Side-chain changes in a nanobody modelled against ribosomal protein mL53

A tryptophan, presented on a loop between a strand and a helix, was the most distinctive residue of the site examined here. The target was large ribosomal subunit protein mL53 from Bdelloidea (possibly a single domain of it), and the binder was a 114-residue nanobody. All structures and binding outcomes below came from computational prediction, and none was measured in an experiment.

Target sequence: MTNWLCREIKHLLPTFDLHAIRTVLVAFDPWRLDSRATRDFLHIITDDSIAKYYPKMFVKPTIKSDLSEPIITVEFMDSSKAIFKASKLTTLDIFTKLKPLCIAKAPPP

Starting nanobody sequence: QVQLQESGGGLVQAGGSLRLSCAASGSIIRINIVGWYRQAPGKQREFVAISLFRLTDYAGSVKGRFTISRDNAKNTVYLQMNSLEPEDTAVYYCNVLEDTKAYWGQGTQVTVSA

Here is the predicted structure of the unmutated complex.
């Protein structure tokens, strides 16, 4: 992950939190070129600096070998789901699309 | 440039154990993802085990019997294979994602006799 991408993600993540998320399922072949954004997304959300604040968020990979596109499925606490087909998304695109959903589905204080 | 050298394969009786090793050498910055795949004669290569960041995943057929691990100081990846069955017979390949590039080993034969 480049220094520029780390800085952009660092600035974005404080603008919303991940408490609305119950599970993150990632089905992909990590060795494909079009999986780079998905790999970087997983790296960020499993990093200790993030994961320690969301102990109830369950993250599970499912490894694919069938040339299928990387798919990120986010299940929220209200049982609704968002599905990201990530072959042409950047890591920043994924977080940017996730932000309004996390805000809309955030539990009341 | 990274080279991978697998070792530890061989012939073993059903119910036995083997430990595969995959040593990485060359120009190594960091190894982000490590994995094991296998291919039996006449079949497609299939996923066995992966270690990615702080997560692991296993194929259903090996879960509970196989364990992936690594020693970052030695740049070596391991696959501990317990309770081996004849259907585990295959050529086993390690692979790594070093920095941004994927590298594959040449494979090591594992044969499990009844």
């Amino acid at each position: 992950m480049t220094n520029w991408l780390c800085r952009e993600i660092k600035h974005l993540l404080p603008t919303f939190d991940l408490h609305a998320i119950r599970t993150v399922l990632v089905a992909f072949d990590p060795w494909r070129l079009d999986s780079r954004a998905t790999r970087d997304f997983l790296h960020i959300i499993t990093d200790d600096s993030i994961a320690k604040y969301y102990p109830k968020m369950f993250v599970k990979p499912t490894i694919k070998s069938d040339l299928s596109e990387p798919i990120i499925t986010v299940e929220f606490m209200d049982s609704s789901k968002a599905i990201f087909k990530a072959s042409k998304l950047t890591t920043l695109d994924i977080f940017t699309k996730l932000k309004p959903l996390c805000i809309a589905k955030a539990p009341p204080p | 440039q990274v080279q991978l050298q697998e070792s530890g394969g061989g012939l073993v009786q059903a119910g036995g154990s083997l430990r595969l090793s995959c040593a990485a050498s060359g120009s190594i910055i960091r190894i982000n993802i490590v994995g094991w795949y296998r291919q039996a004669p006449g079949k497609q290569r299939e996923f066995v085990a992966i270690s990615l960041f702080r997560l692991t995943d296993y194929a259903g057929s090996v879960k509970g019997r196989f364990t992936i691990s690594r020693d970052n100081a030695k740049n070596t990846v391991y696959l501990q294979m317990n309770s081996l069955e004849p259907e585990d017979t295959a050529v086993y390949y390690c692979n790594v994602l070093e920095d941004t590039k994927a590298y594959w080993g040449q494979g090591t034969q594992v044969t499990v006799s009844a």

Residues were numbered sequentially along each chain, without an antibody numbering scheme. In the starting model, the target's tryptophan, Trp31, was surrounded by the binder's Ile33 (CDR1), Ile50 (CDR2), Asn95 and Leu97 (CDR3), and framework Tyr37, which also hydrogen-bonded to it. CDR2 spanned the target's strands and a neighbouring helical stretch, while framework Phe47 rested on target Ile63. Each step applied one or more changes to the baseline, meaning the best design up to that point. Changes always refer to binder residues.

Step 1. Ile50Leu altered a CDR2 residue that lay against target Trp31 and Ile63. Relative to the baseline, the change sharply lowered predicted affinity. The variant could not be placed reliably on the target, so its contacts were unknown. Leucine matches isoleucine in size and hydrophobicity but branches one carbon further out, which suggested that the exact shape of the side chain mattered here. The starting design remained the baseline.

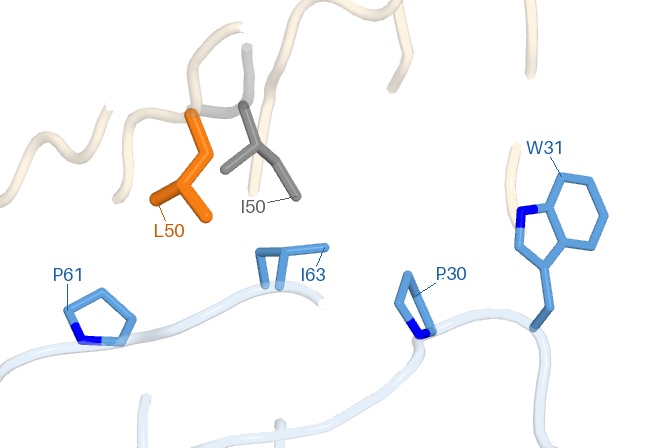
Ile50Leu near target Pro30, Trp31, Pro61 and Ile63, with the old side chain in gray, the new one in orange and target residues in blue. The close-ups each come from a single predicted structure, whose polar contacts are dashed; the discussion ignores those that don't recur across predictions.

Step 2. Asp57Trp+Val96Leu+Ala102Ser combined changes in CDR2 and CDR3. Asp57 had rested on target Pro61 and Ile63, whereas Val96 and Ala102 only grazed Trp31. Predicted affinity was greatly diminished versus the baseline, and the set was dropped. No dependable binding mode emerged. Exchanging a small carboxylate for a bulky indole against the target's strand was the most drastic of these changes, but its effect could not be separated from the others.

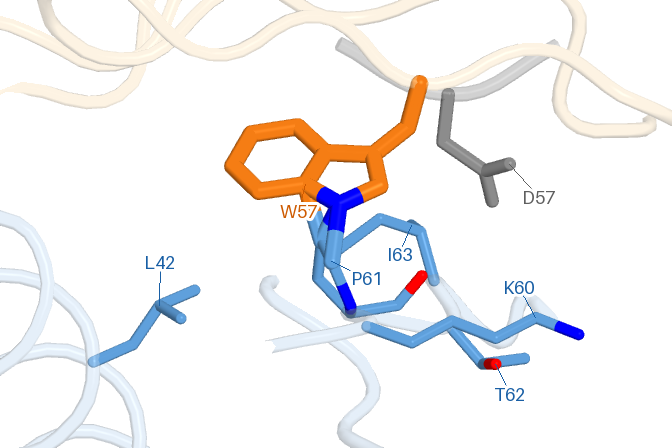
Asp57Trp beside target Lys60, Pro61, Thr62 and Ile63.

Step 3. Gly35Tyr+Phe53His+Leu55Met involved CDR1 and CDR2. Gly35 had marginal contact with target Trp31, Phe53 lay on the helix at Arg39, Leu42 and His43, and Leu55 touched Thr46, Val59 and Pro61. According to the structural model, the combination strongly decreased binding, and it was discarded. The placement of the nanobody became uncertain. Crowding by the tyrosine, the greater polarity of histidine and the flexibility of methionine were all plausible causes.

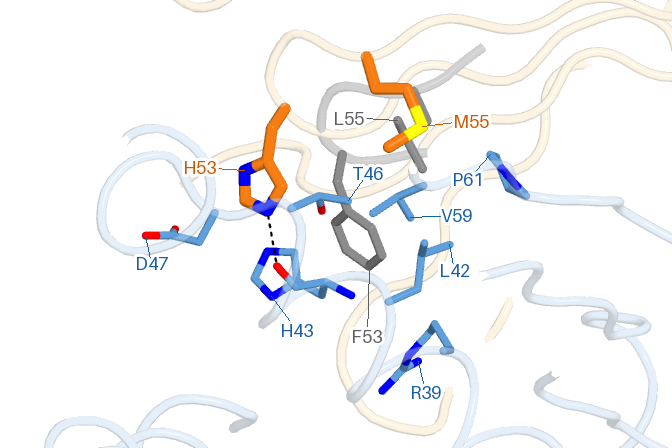
Phe53His and Leu55Met with target Arg39, Leu42, His43, Thr46, Val59 and Pro61.

Step 4. Ile50Thr returned to the CDR2 position against target Trp31 and Ile63. Compared with the baseline, it lowered computed affinity by a wide margin and was not kept. The model gave no trustworthy complex. Threonine retains the branching of isoleucine but is shorter and carries a hydroxyl. Read alongside step 1, this implied that neither hydrophobicity nor branching sufficed alone, and that the position needed both.

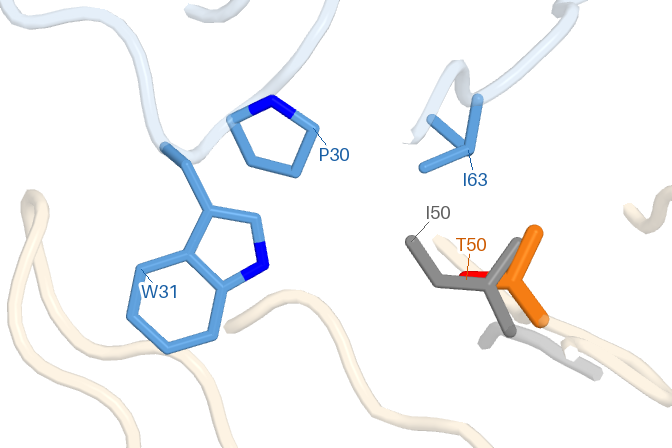
Ile50Thr next to target Pro30, Trp31 and Ile63.

Step 5. Thr100Asp changed a CDR3 residue that had only brushed target Arg36. Predicted affinity improved over the baseline. The new aspartate lay against Arg36 and formed salt bridges with both Arg36 and Arg39. These arginines sit about one helical turn apart and present a positive patch, which a carboxylate could presumably exploit far more readily than a neutral hydroxyl. The Asp100 variant became the baseline.

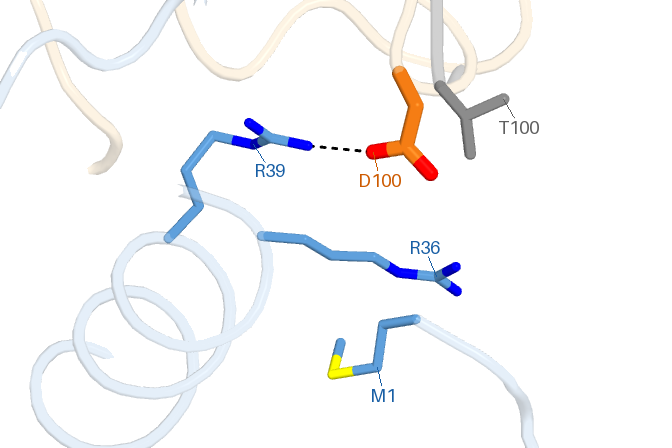
Thr100Asp with target Met1, Arg36 and Arg39.

Step 6. Phe53Met+Asn95Ile+Asp100Gln replaced the CDR2 ring on target Arg39, Leu42 and His43, a CDR3 neighbour of Trp31, and the aspartate paired with Arg36 and Arg39. In the structural model, binding decreased steeply, so the baseline stood. No reliable arrangement of the two chains was found. Glutamine cannot form salt bridges, which probably cost something in view of step 5, although the lost aromatic ring and the nonpolar residue at position 95 may also have contributed.

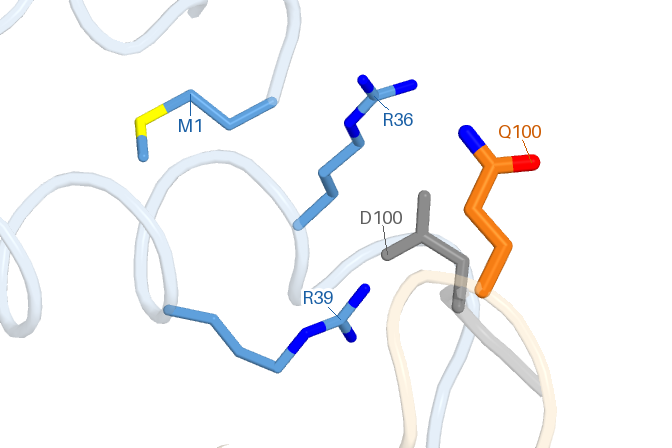
Asp100Gln near target Met1, Arg36 and Arg39, with the variant superposed on the earlier design's pose.

Step 7. Ile33Thr+Phe53Ile+Arg54Phe affected CDR1 and CDR2. Ile33 had touched target Trp31 and Arg39, and Phe53 had covered the helix. Arg54 had formed a salt bridge with target Asp48 and, in this baseline, a hydrogen bond to the backbone of Thr46. Against the baseline, the changes markedly lowered expected affinity and were rejected. The variant had no well-defined position on the target. Phenylalanine could supply neither polar interaction of Arg54, and both other side chains became smaller, so the loss could not be assigned to any one change.

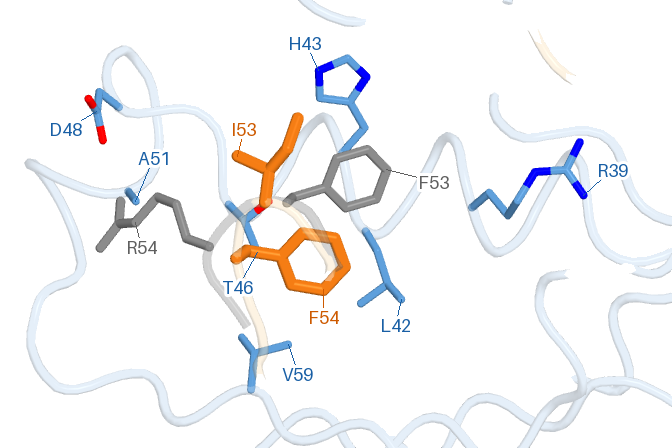
Arg54Phe and Phe53Ile among target Arg39, Leu42, His43, Thr46 and Asp48, with the variant overlaid on the earlier design's pose.

Step 8. Ile33Asp changed only the CDR1 residue that contacted target Trp31 and Arg39. Computed affinity fell far below that of the baseline, and Ile33 was retained. The model could not settle on a complex. Although an acid near Arg39 might seem complementary, this position probably served as nonpolar cover for the indole and the arginine's aliphatic stem. Burying a carboxylate there would carry a desolvation cost, so a nearby positive charge was not reason enough to add a negative one.

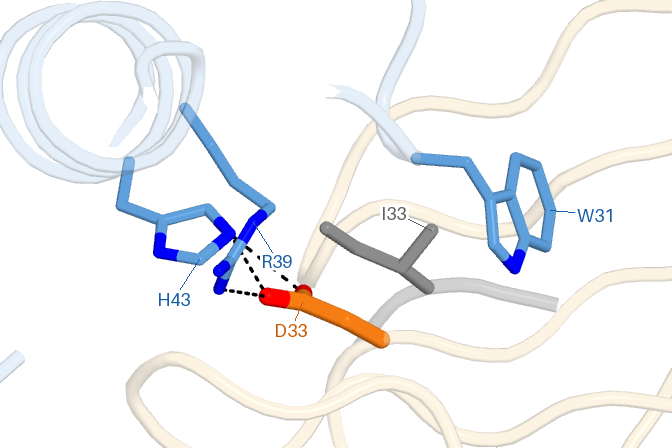
Ile33Asp beside target Trp31, Arg39 and His43.

Step 9. Lys101Leu altered a CDR3 residue with no persistent contact to the target. According to the structural model, binding was essentially unaffected. Leucine likewise stayed clear of the target, which probably explained why trading a charge for a hydrophobic group mattered so little right beside Asp100. With no predicted advantage, the change was not adopted.

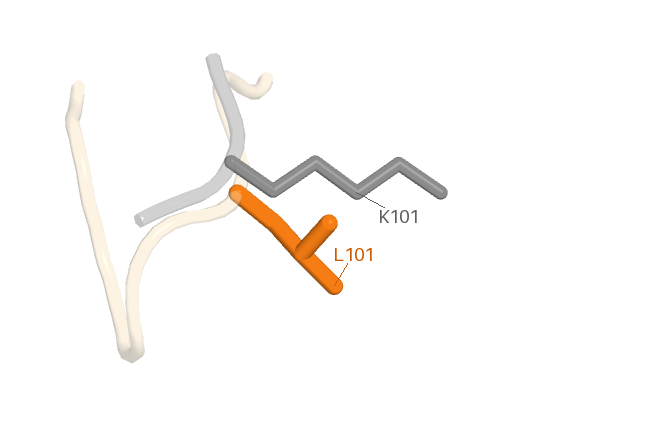
Lys101Leu, with no target residue near enough to be drawn.

Step 10. Phe53His+Asp57Asn+Asp100Ala changed the ring on the target helix together with two aspartates. In this baseline, Asp57 formed a salt bridge with target Lys60, hydrogen-bonded to the backbone of Ile63 and touched Pro61 and Ile63, while Asp100 paired with Arg36 and Arg39. The combination lowered predicted affinity severely from the baseline and was set aside. Its binding mode was unresolved. Removing the charges that faced basic target residues offered a reasonable explanation, but the histidine could also have been responsible.

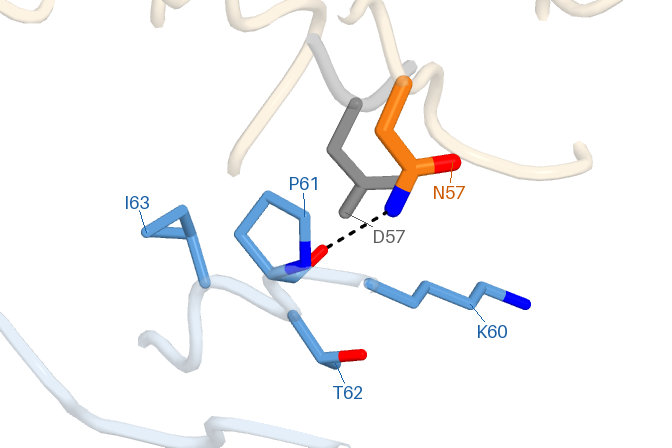
Asp57Asn alongside target Lys60, Pro61, Thr62 and Ile63.

Step 11. Ile50Leu was applied again, now on the Asp100 baseline, where Ile50 lay against target Pro30 and Ile63. Modelled affinity was once more greatly diminished, and the isoleucine stayed. As before, no credible placement was obtained. The added salt bridges in CDR3 evidently did not compensate, reinforcing the inference of a close steric fit at position 50.

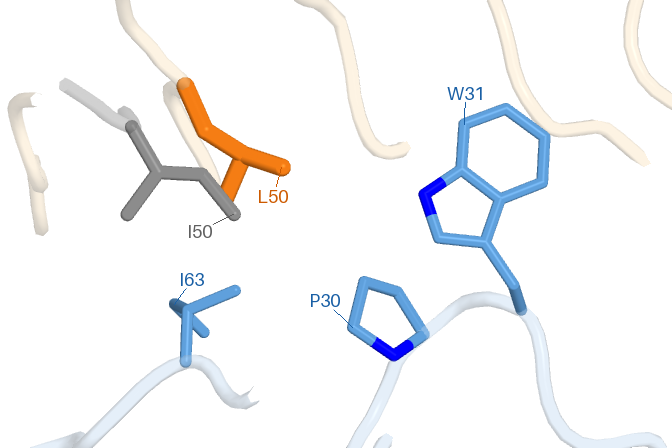
Ile50Leu with target Pro30, Trp31 and Ile63.

Step 12. Arg54Leu replaced the CDR2 residue that bonded to target Asp48 and the Thr46 backbone. The structural model indicated a large decrease in binding, and the change was discarded. The complex could not be modelled with confidence. Leucine lacks the reach, charge and hydrogen-bond donors of arginine, so this isolated change suggested that the polar interactions at this edge of the site were an important anchor.

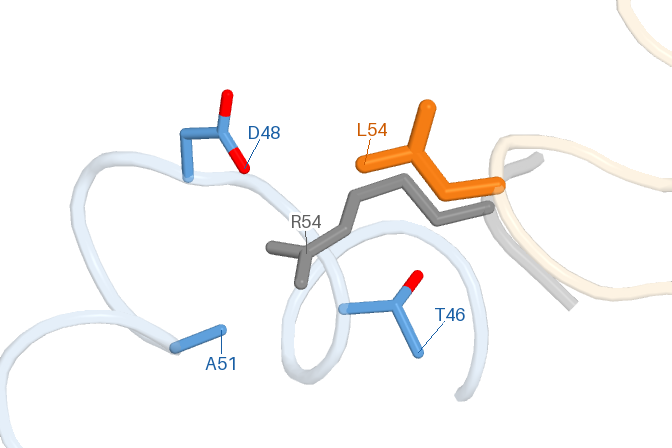
Arg54Leu near target Thr46, Asp48 and Ala51.

Step 13. Leu55Ile changed the CDR2 residue lodged among target Thr46, Val59 and Pro61. Relative to the baseline, it substantially lowered predicted affinity and was not carried forward. The nanobody's position became indeterminate. Moving the branch next to the backbone may have spoiled the fit between helix and strand, or strained the loop. This was the reverse of the swap at position 50, so neither isomer appeared to be generally preferable.

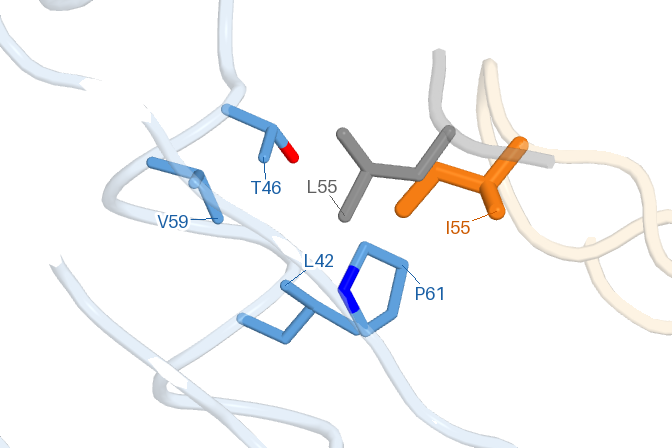
Leu55Ile among target Leu42, Thr46, Val59 and Pro61.

Step 14. Ile31Leu+Asp100Thr+Lys101Gly restored the original threonine in place of the aspartate bridging target Arg36 and Arg39. The binder's Ile31 (CDR1) and Lys101 (CDR3) had made no lasting target contact. Expected affinity was much diminished versus the baseline, which was kept. None of the new residues engaged the target consistently. Loss of the salt bridges agreed with step 5 and probably accounted for part of the decline, while glycine might additionally have loosened CDR3.

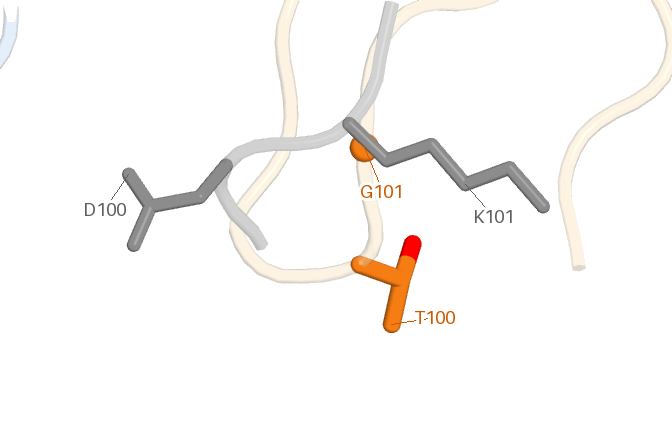
Asp100Thr and Lys101Gly, with the old binder superposed on the new pose and no target residue close enough to be shown.

Step 15. Asn95Trp enlarged a CDR3 residue that touched target Trp31. According to the structural model, binding decreased greatly, and Asn95 was retained. The new indole contacted target Pro30 instead, as did binder Leu97, and binder Ala102 and Trp104 came against Trp31. Meanwhile, Ile33 lost its contact with Trp31, Ile50 lost Pro30, and Asp57 lost its salt bridge to Lys60. The bulky ring appeared to have shifted the interface, creating new contacts at the expense of more useful ones.

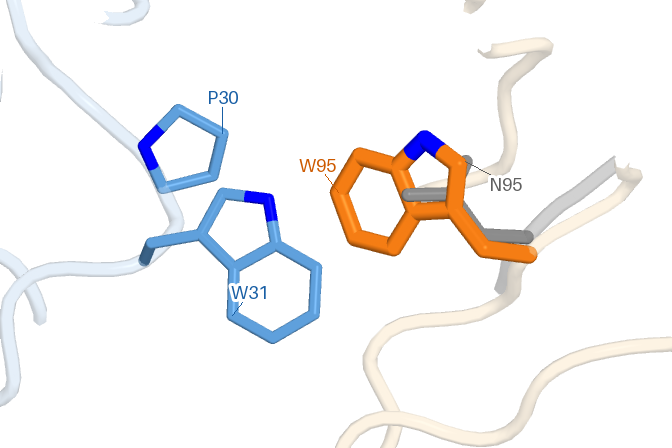
Asn95Trp next to target Pro30 and Trp31.

Step 16. Arg54Gly+Asp57Ser+Val96Phe altered the CDR2 partners of target Asp48 and Lys60, along with a CDR3 residue at the fringe of Trp31. Compared with the baseline, the set lowered computed affinity drastically and was abandoned. No convincing complex was produced. Step 12 made the loss of Arg54 a likely contributor, but the effects of the serine and phenylalanine remained unresolved.

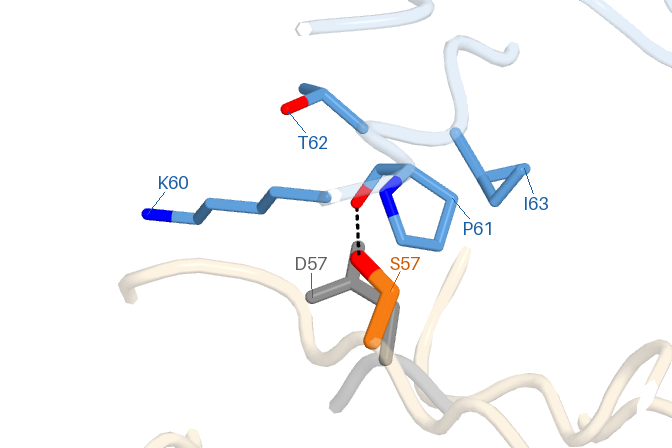
Asp57Ser beside target Lys60, Pro61, Thr62 and Ile63.

Step 17. Phe53Ser changed the CDR2 ring lying on target Arg39, Leu42 and His43, this time by itself. Predicted affinity dropped far below the baseline, and the phenylalanine was kept. The model gave no secure placement. A small hydroxyl side chain presumably left this face of the helix uncovered. The earlier combinations with histidine, methionine or isoleucine here were consistent with a need for a broad, nonpolar ring, although they did not establish it.

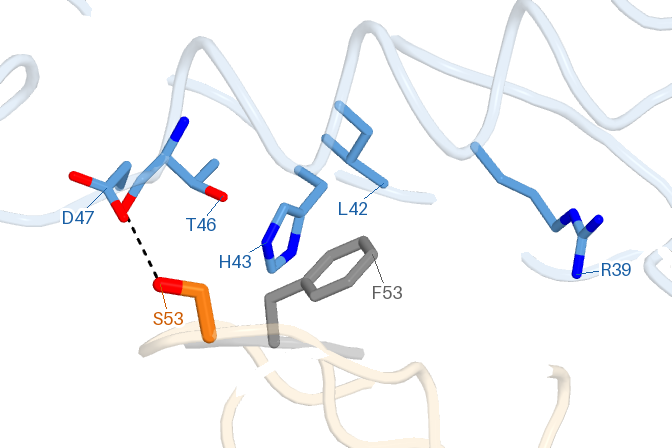
Phe53Ser with target Arg39, Leu42, His43, Thr46 and Asp47.

Step 18. Ile29Val+Val34Ala+Leu97Met shortened two CDR1 side chains and changed one in CDR3. Ile29 had no stable target contact, Val34 skimmed target Trp31, and Leu97 lay against Trp31 and Arg39. According to the structural model, the combination increased binding, and it became the baseline. Met97 kept the contacts of leucine, Val29 stayed away from the target, and Ala34 remained marginal. Elsewhere, binder Leu52 gained contact with Leu42, and Ala102 settled against Trp31. A flexible methionine and smaller CDR1 residues may have allowed closer seating, but no change could be credited individually.

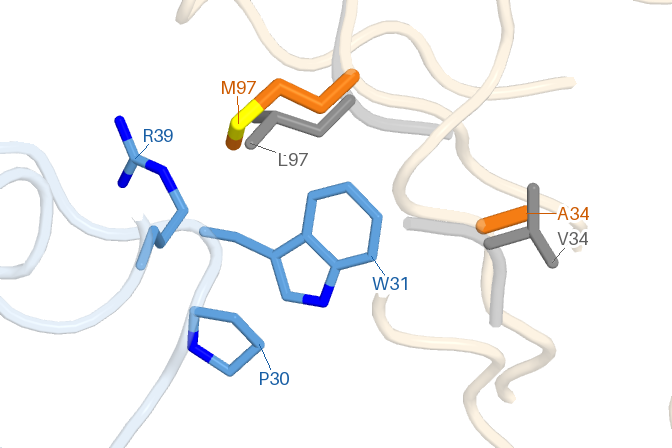
Leu97Met and Val34Ala near target Pro30, Trp31 and Arg39.

The best design overall was that of step 18, carrying Ile29Val+Val34Ala+Leu97Met+Thr100Asp. Its predicted binding was far better than that of the starting nanobody, and its interface was modelled with confidence.

Final nanobody sequence: QVQLQESGGGLVQAGGSLRLSCAASGSIVRINIAGWYRQAPGKQREFVAISLFRLTDYAGSVKGRFTISRDNAKNTVYLQMNSLEPEDTAVYYCNVMEDDKAYWGQGTQVTVSA

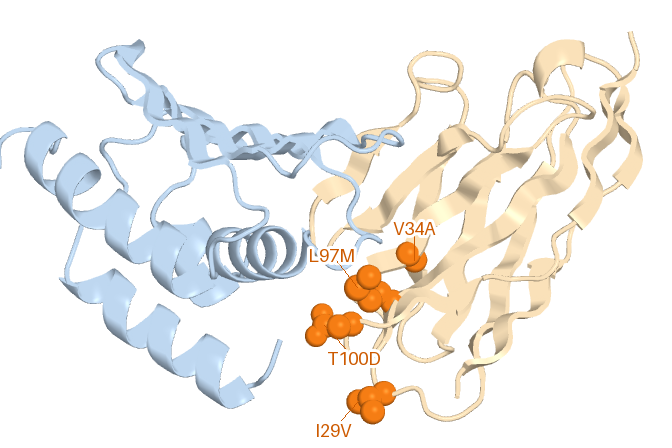
The final complex, with the target in pale blue, the binder in pale orange and the side chains that differ from the start as orange spheres.

Taken together, the predictions favored a close-fitting, largely nonpolar surround for target Trp31. In the binder, this meant isoleucine at positions 33 and 50, a compact residue such as asparagine at 95, and methionine or leucine at 97. They also favored Phe53 on the target helix and Leu55 between helix and strand. Binder Tyr37, Phe47 and Leu52 contributed contacts but were never varied.

Around this core, the predictions favored complementary charges: binder Arg54 for target Asp48, and binder Asp100 for Arg36 and Arg39, even though Asp100 ended up near the like charge of target Asp40. Binder Asp57 suited target Lys60 and the Ile63 backbone, but it was only ever changed in combination. The changes to avoid, on this computed evidence, were polar or charged replacements at positions 33, 50 and 53, a bulky ring at 95, removal of the charge at 54 or 100, and even the seemingly conservative exchange of leucine and isoleucine at 50 and 55.